# Substitutions in a minibinder against carbon monoxide dehydrogenase from Chloroflexota

Target sequence (possibly one domain of the enzyme): MKIANHYTFTAPRERIWPLIYDPAALAGLIPGCEKLEQVSPDEYRGQIQLRLPAVVGTYQTYVKLVEREEPSYCLFEGEVSGGPGSVKGTASFRLEALGEGETLMNYEGQGIISGPLGQLNSRFIEGIANTLIKQGLARLNQQAQK

Starting binder, 79 residues: SPTERALERALRQFDRDLRRVPSRETFLEAADRFLQAVGAALRKANGGDERATQRILSGLRTFIRFVAMFAWGPPFKNQ

All structures and binding outcomes were estimated by computation, and none was measured.

## Step 1: L7→Q + G59→S

With L7→Q + G59→S, predicted binding came out about equal to that of the starting design, which remained the baseline. In binder helix 1, glutamine packed against target F124 as leucine had. In helix 3, serine rested on target L117, which glycine had only grazed, but binder S58 and L60 lost contacts.

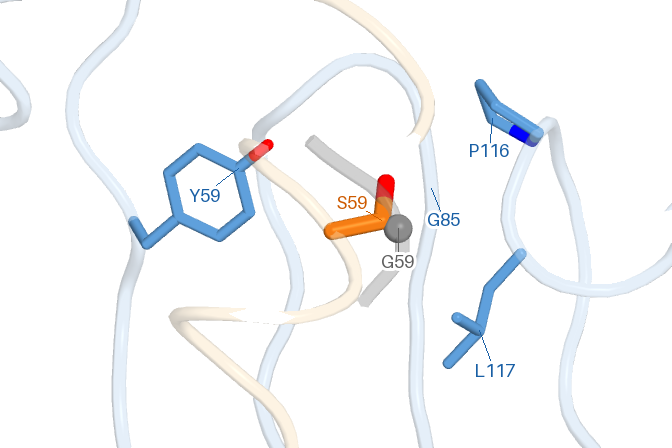
G59→S near target P116 and L117, with the old side chain gray, the new one orange and target residues blue. Dashes in these pictures mark polar contacts in a single prediction; the discussion ignores those that don't recur across predictions.

## Step 2: E4→L + L28→Y + F66→V

E4→L + L28→Y + F66→V was predicted to be a major setback. In helix 3, F66 had lain across the target's strands at G78, E79, V80, V87 and G89, where glycines leave room for a flat ring. Valine reached none of these, and the binder shifted. L4 gained target N121, while Y28 in helix 2 barely retained target L52.

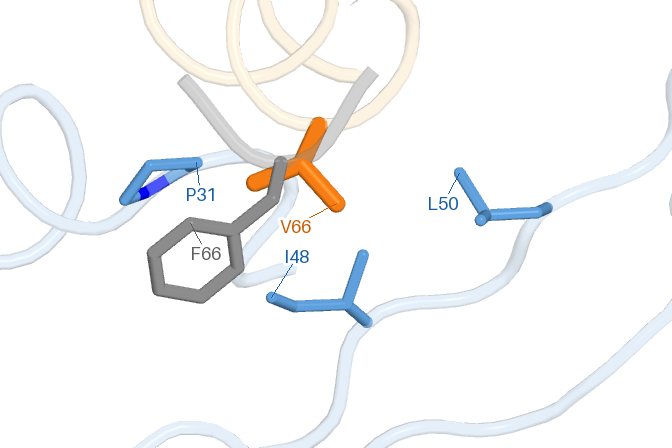
F66→V near target P31, I48 and L50, with the old binder superposed on the new pose.

## Step 3: L11→F + F63→E + Q79→S

When L11→F + F63→E + Q79→S was introduced, expected binding was far poorer, and no reliable complex emerged. Binder F63 had filled a hydrophobic pocket including target M1, V87, I113, L117, I125 and I128, where a carboxylate would probably be costly to bury. Enlarging L11, which had lain against the target helix from F124 to T131, may have contributed. Terminal Q79 had made little contact.

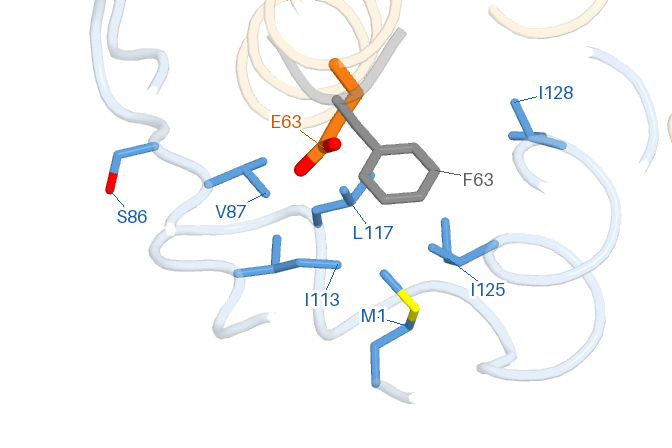
F63→E among target M1, V87, I113, L117, I125 and I128, with the variant placed on the earlier pose.

## Step 4: E4→M + L60→I + F66→L

E4→M + L60→I + F66→L in the binder greatly weakened predicted binding. L66 left the phenylalanine's site for target I48, I60 exchanged target L120 for I128, and M4 reached target N121. The pose again shifted, drawing binder L11 and D15 off target T131. Hydrophobicity alone may not have sufficed at position 66.

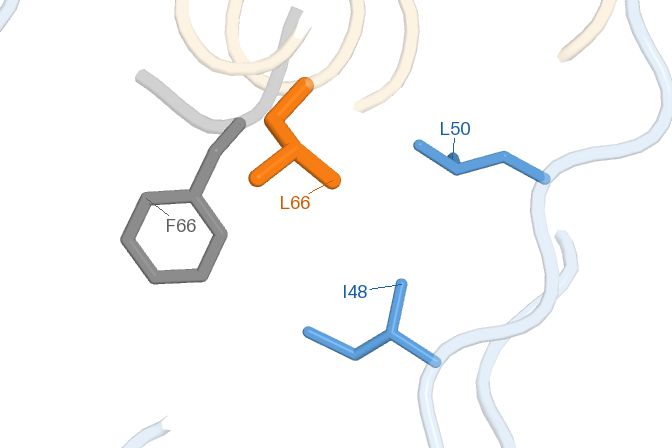
F66→L near target I48 and L50, with the old binder superposed on the new pose.

## Step 5: F66→Y + A71→L

On the modelled evidence, F66→Y + A71→L was a large loss for binding. Tyrosine kept target V80 and hydrogen-bonded to target T61 but left the glycines. In helix 3, A71 had touched target I133, whereas leucine met target G136 and R139 in a displaced pose. Either the hydroxyl or the added bulk could have forced the move.

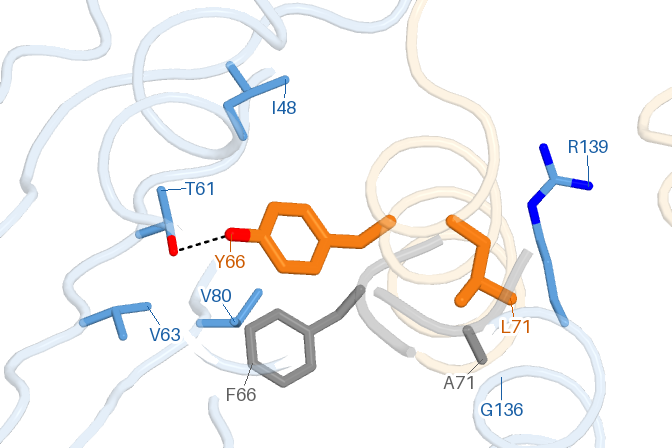
F66→Y + A71→L near target T61, V80, G136 and R139, with the old binder superposed on the new pose.

## Step 6: F14→Q + L18→F + A71→K

The binder next received F14→Q + L18→F + A71→K. The predicted outcome was a steep decline, without a credible pose. Binder F14 and L18, in helix 1, had both covered target L132, so a polar residue and a bulkier neighbor plausibly spoiled that packing. Lysine also placed a charge where alanine had faced target I133.

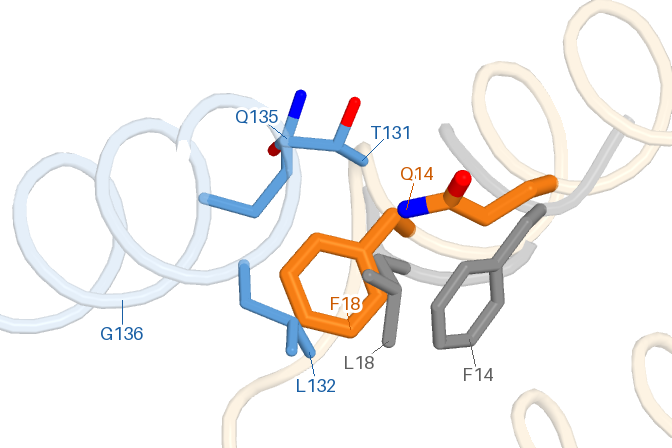
L18→F + F14→Q near target T131, L132 and Q135, with the variant placed on the earlier pose.

## Step 7: L7→Q + P75→L

With L7→Q + P75→L, predicted binding came out stronger, and this design became the baseline. Near the end of helix 3, leucine kept proline's contact with target R139 and extended to target L140. Q7 still touched target F124, now joined by binder V38. Because L7→Q had appeared in the neutral first step, the added nonpolar packing at 75 was the likelier cause, although it was never tested alone.

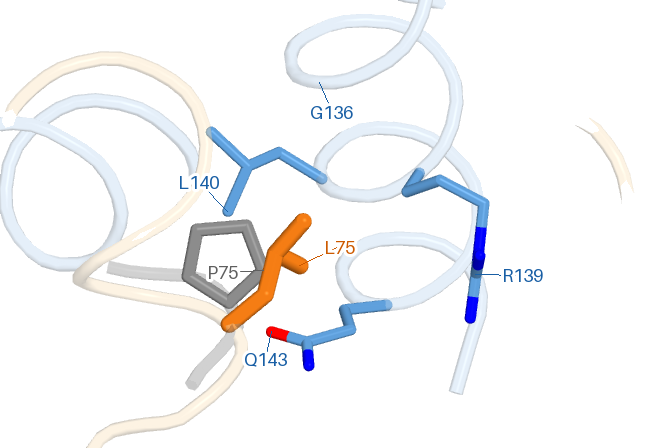
P75→L beside target G136, R139, L140 and Q143.

## Step 8: Q54→Y + F66→L + V67→F

Q54→Y + F66→L + V67→F was a likely setback for predicted binding. Y54 added packing on target L52 and A54, but L66 lost target G78, E79 and V87. F67 gave up valine's contact with target L132, and binder F63 and A71 also lost contacts, suggesting a poorer fit along the middle of helix 3.

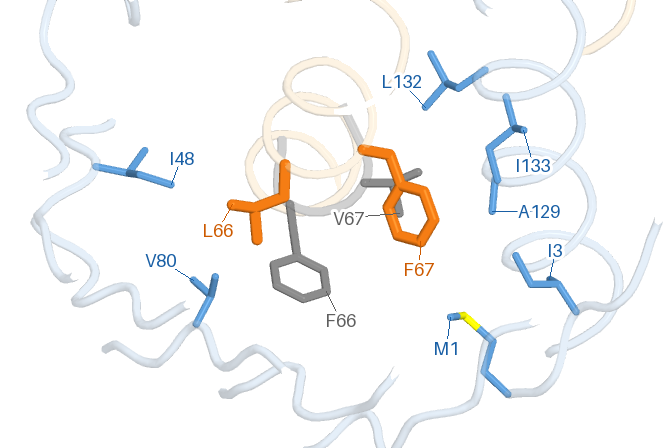
F66→L + V67→F near target I48, V80, A129, L132 and I133.

## Step 9: L42→F + A68→K + F70→Y

With L42→F + A68→K + F70→Y in place, binding was expected to be much poorer. Binder F70 had packed on target V63 and F76. Tyrosine lost the latter while hydrogen-bonding to the backbone of target Y62, perhaps moving to satisfy its hydroxyl. F42 gained target L120. Position 68 made no stable target contact before or after, leaving its role unexplained.

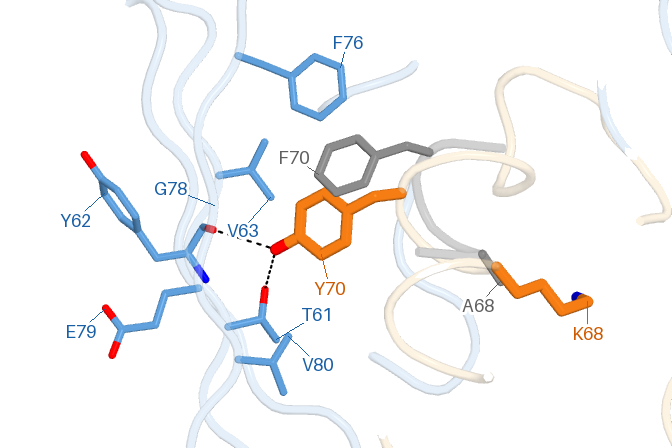
F70→Y + A68→K near target Y62, V63 and F76.

## Step 10: F14→N + R61→I + P74→M

F14→N + R61→I + P74→M in the binder sharply weakened predicted binding, leaving no dependable pose. As in step 6, a polar side chain replaced the ring covering target L132. However, binder R61 had packed on target L50 and L52, and P74 had skimmed target L19 and I20, so the cause could not be assigned.

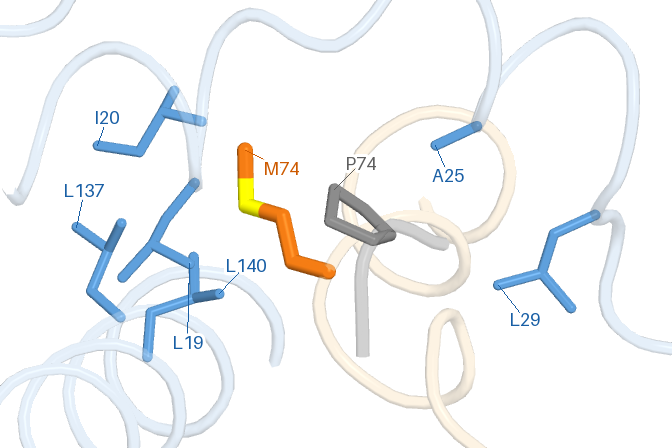
P74→M near target L19, I20, A25 and L140, with the variant placed on the earlier pose.

## Step 11: L11→N + F63→I

Judged by the prediction, L11→N + F63→I was a heavy loss, and no trustworthy complex formed. Asparagine removed a hydrophobic side chain from target F124 and I128. Isoleucine remained nonpolar, but its branching near the backbone may have suited the F63 pocket poorly. As in step 3, both binder positions changed together.

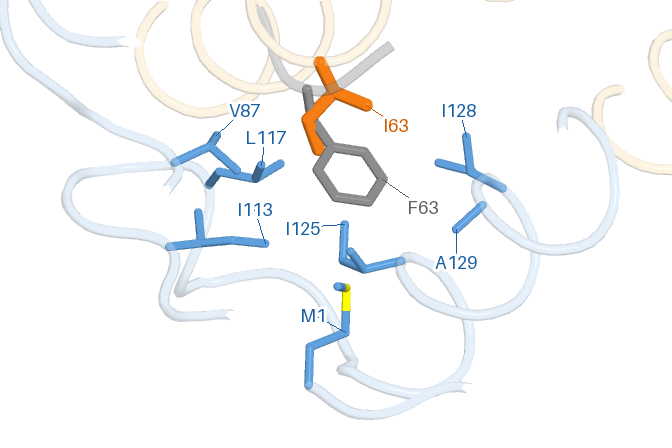
F63→I among target M1, V87, I113, L117, I125 and I128, with the variant placed on the earlier pose.

## Step 12: I56→V + A71→E

The binder was then given I56→V + A71→E. Predicted binding was essentially unchanged, and the baseline stood. In helix 3, valine preserved isoleucine's packing on target P116 and L120. Glutamate kept target I133 and added G136, so size or charge at position 71 was unlikely by itself to explain steps 5 and 6.

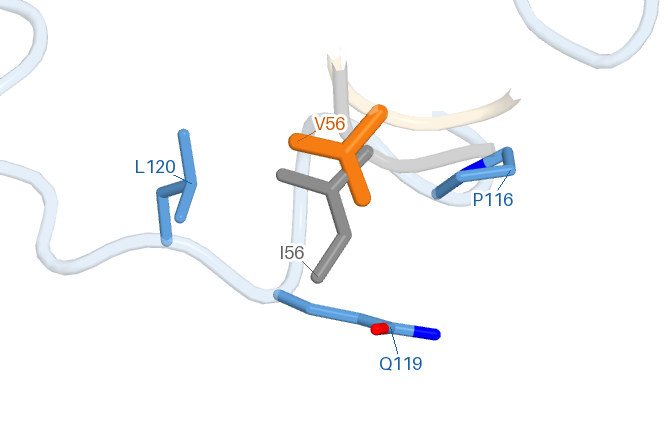
I56→V beside target P116, Q119 and L120.

## Step 13: R19→H + F66→M + K77→L

With R19→H + F66→M + K77→L, computed binding came out weaker than the baseline. Methionine retained target V80 and V87 but not G78 or E79, again covering less than the ring. L77 traded lysine's salt bridge with target D22 for packing on target L29. Binder position 19 stayed marginal to the interface.

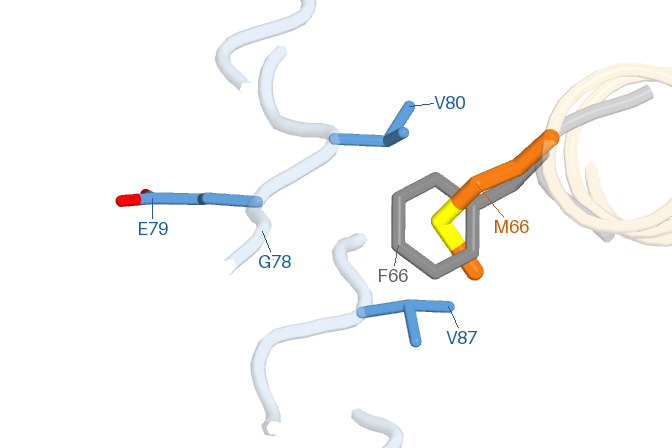
F66→M beside target G78, E79, V80 and V87.

## Step 14: L18→A + L75→M

L18→A + L75→M was modelled as a severe setback. Alanine still touched target Q135 but no longer reached L132. Methionine held no lasting contact where leucine had packed on target R139 and L140. Both losses probably loosened the binder's hold on that target helix.

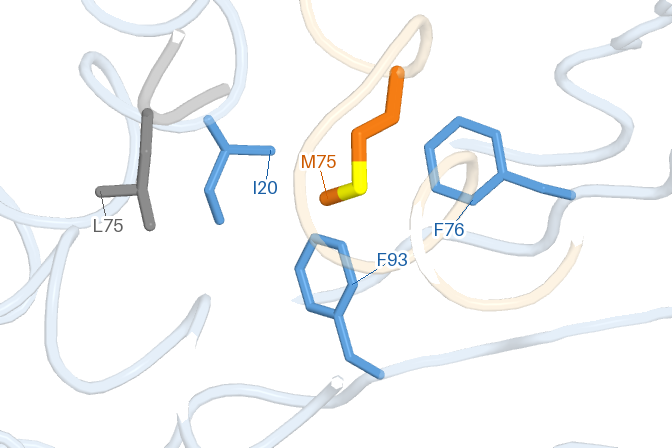
L75→M with target I20, F76 and F93, and the old binder superposed on the new pose.

## Step 15: S58→Q + R61→L + M69→I

Once S58→Q + R61→L + M69→I was made, binding was expected to be better, and all three helix 3 substitutions entered the baseline. Q58 exchanged serine's hydrogen bond to target Y59 for one to the backbone of target V56, and also reached target P84. L61 packed on target L52, V55 and Y59, a nonpolar patch plausibly better suited to leucine than arginine. Position 69 moved from target L36 to T61. Their separate contributions were not resolved.

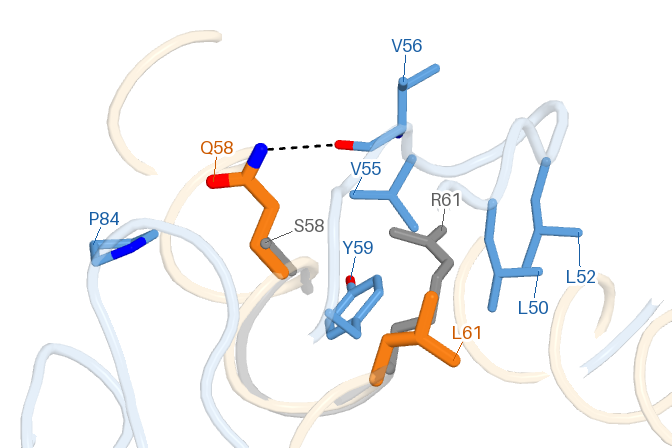
S58→Q + R61→L among target L52, V55, V56, Y59 and P84.

## Step 16: L18→W + L60→Q + R65→Q

L18→W + L60→Q + R65→Q in the binder markedly weakened predicted binding. Tryptophan, like alanine earlier, lost target L132, and polar Q60 lost target L117. Q65 gave up packing on target Y59 and a salt bridge with target E34, gaining a hydrogen bond to the backbone of target P31. New polar contacts apparently did not repay these losses.

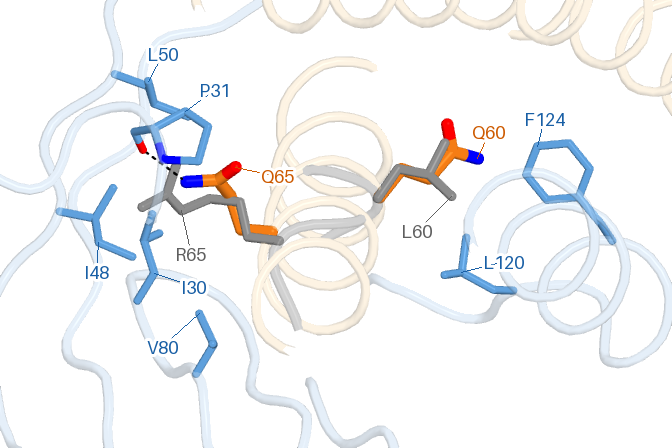
R65→Q + L60→Q near target P31, L50 and L120.

## Step 17: G59→S + R65→I + K77→Y

By the computed result, G59→S + R65→I + K77→Y was a gain, and it became the baseline. I65 packed on target Y59 and V80, Y77 lay across target A24, A25 and A27, and S59 met target P116 and L117. The salt bridges to target E34 and D22 both disappeared, suggesting that packing could outweigh them, though no single substitution could be credited.

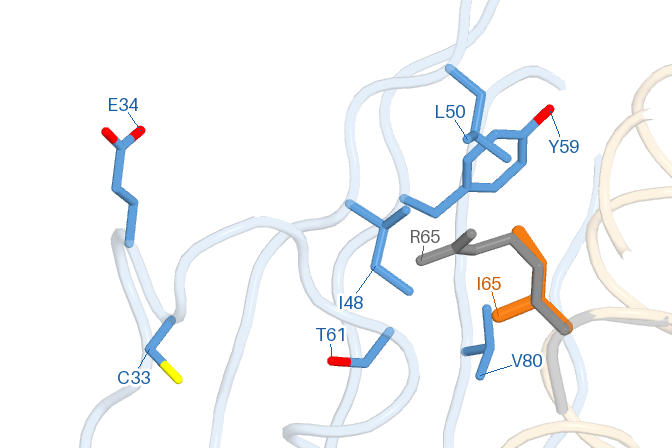
R65→I near target E34, L50, Y59 and V80.

## Step 18: Q7→L + I65→L + Y77→A

The binder was changed by Q7→L + I65→L + Y77→A. The predicted outcome was no appreciable change, and the baseline was kept. L7 retained target F124, L65 kept target Y59 while exchanging V80 for L50, and A77 touched target A25 and L29. The ring at 77 therefore seemed dispensable.

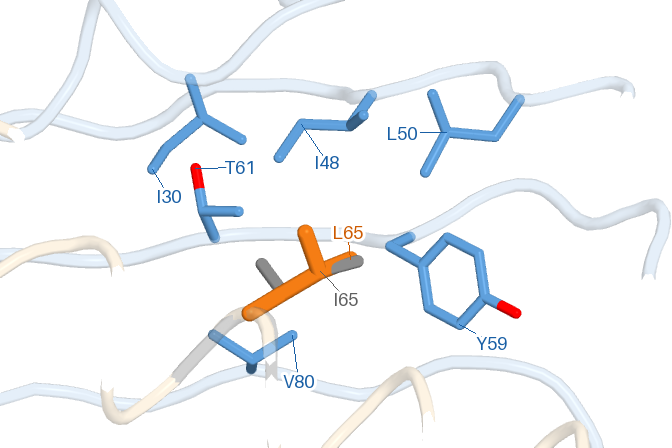
I65→L near target L50, Y59 and V80.

## Step 19: Q7→L + T62→A + F63→L

With Q7→L + T62→A + F63→L, predicted binding came out level with the baseline, which was retained. L63 occupied most of the pocket, losing target I113 and A129. A62 kept only target Y59, giving up threonine's other packing and its hydrogen bond to the backbone of target G82. L7 still met target F124. The contacts did not explain why these losses cost so little.

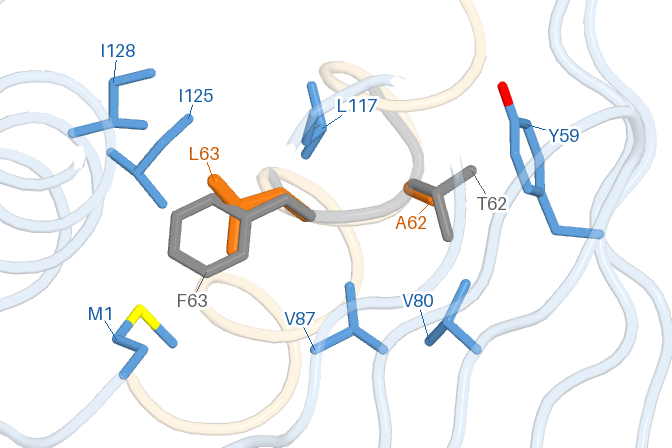
F63→L + T62→A near target Y59, V80, V87, L117, I125 and I128.

## Final design

The best design came from step 17 and carried L7→Q + S58→Q + G59→S + R61→L + R65→I + M69→I + P75→L + K77→Y. Its interface was confidently modelled, and its predicted binding was far better than that of the starting design.

Final sequence: SPTERAQERALRQFDRDLRRVPSRETFLEAADRFLQAVGAALRKANGGDERATQRILQSLLTFIIFVAIFAWGPLFYNQ

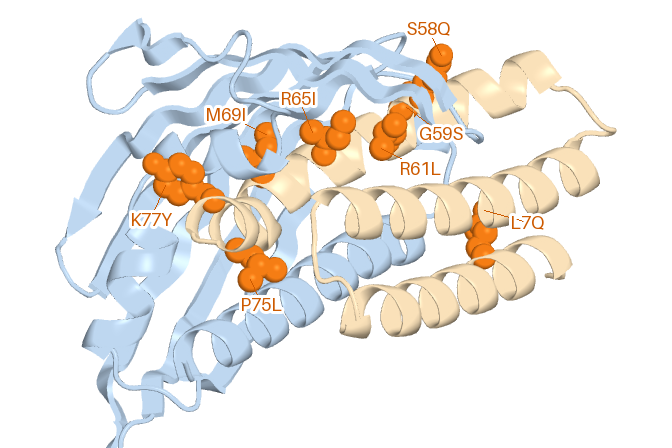
The final complex, with the target pale blue, the binder pale orange and side chains differing from the start as orange spheres.

## What the predictions favored

The predictions favored binder helix 3 packed between the target's strands and its helix spanning F124 to Q143, with binder helix 1 also covering that helix. Phenylalanine was preferred at binder position 66, over target G78 to V80: every design with valine, leucine, methionine or tyrosine there fared worse. Position 63 accepted phenylalanine or leucine in its hydrophobic pocket. Retaining binder L11, F14, L18, L60, V67 and F70 was also favored, although all these inferences rested on combined substitutions.

Predicted gains accompanied leucine at binder 75, against target R139 and L140, and aliphatic residues at 61 and 65, around target Y59. Binder positions 7, 56, 62, 71 and 77 tolerated some variation. The predictions argued against polar residues at 11, 14, 60 or 63, resizing L18, and adding a hydroxyl to F66 or F70, even where it formed a new hydrogen bond.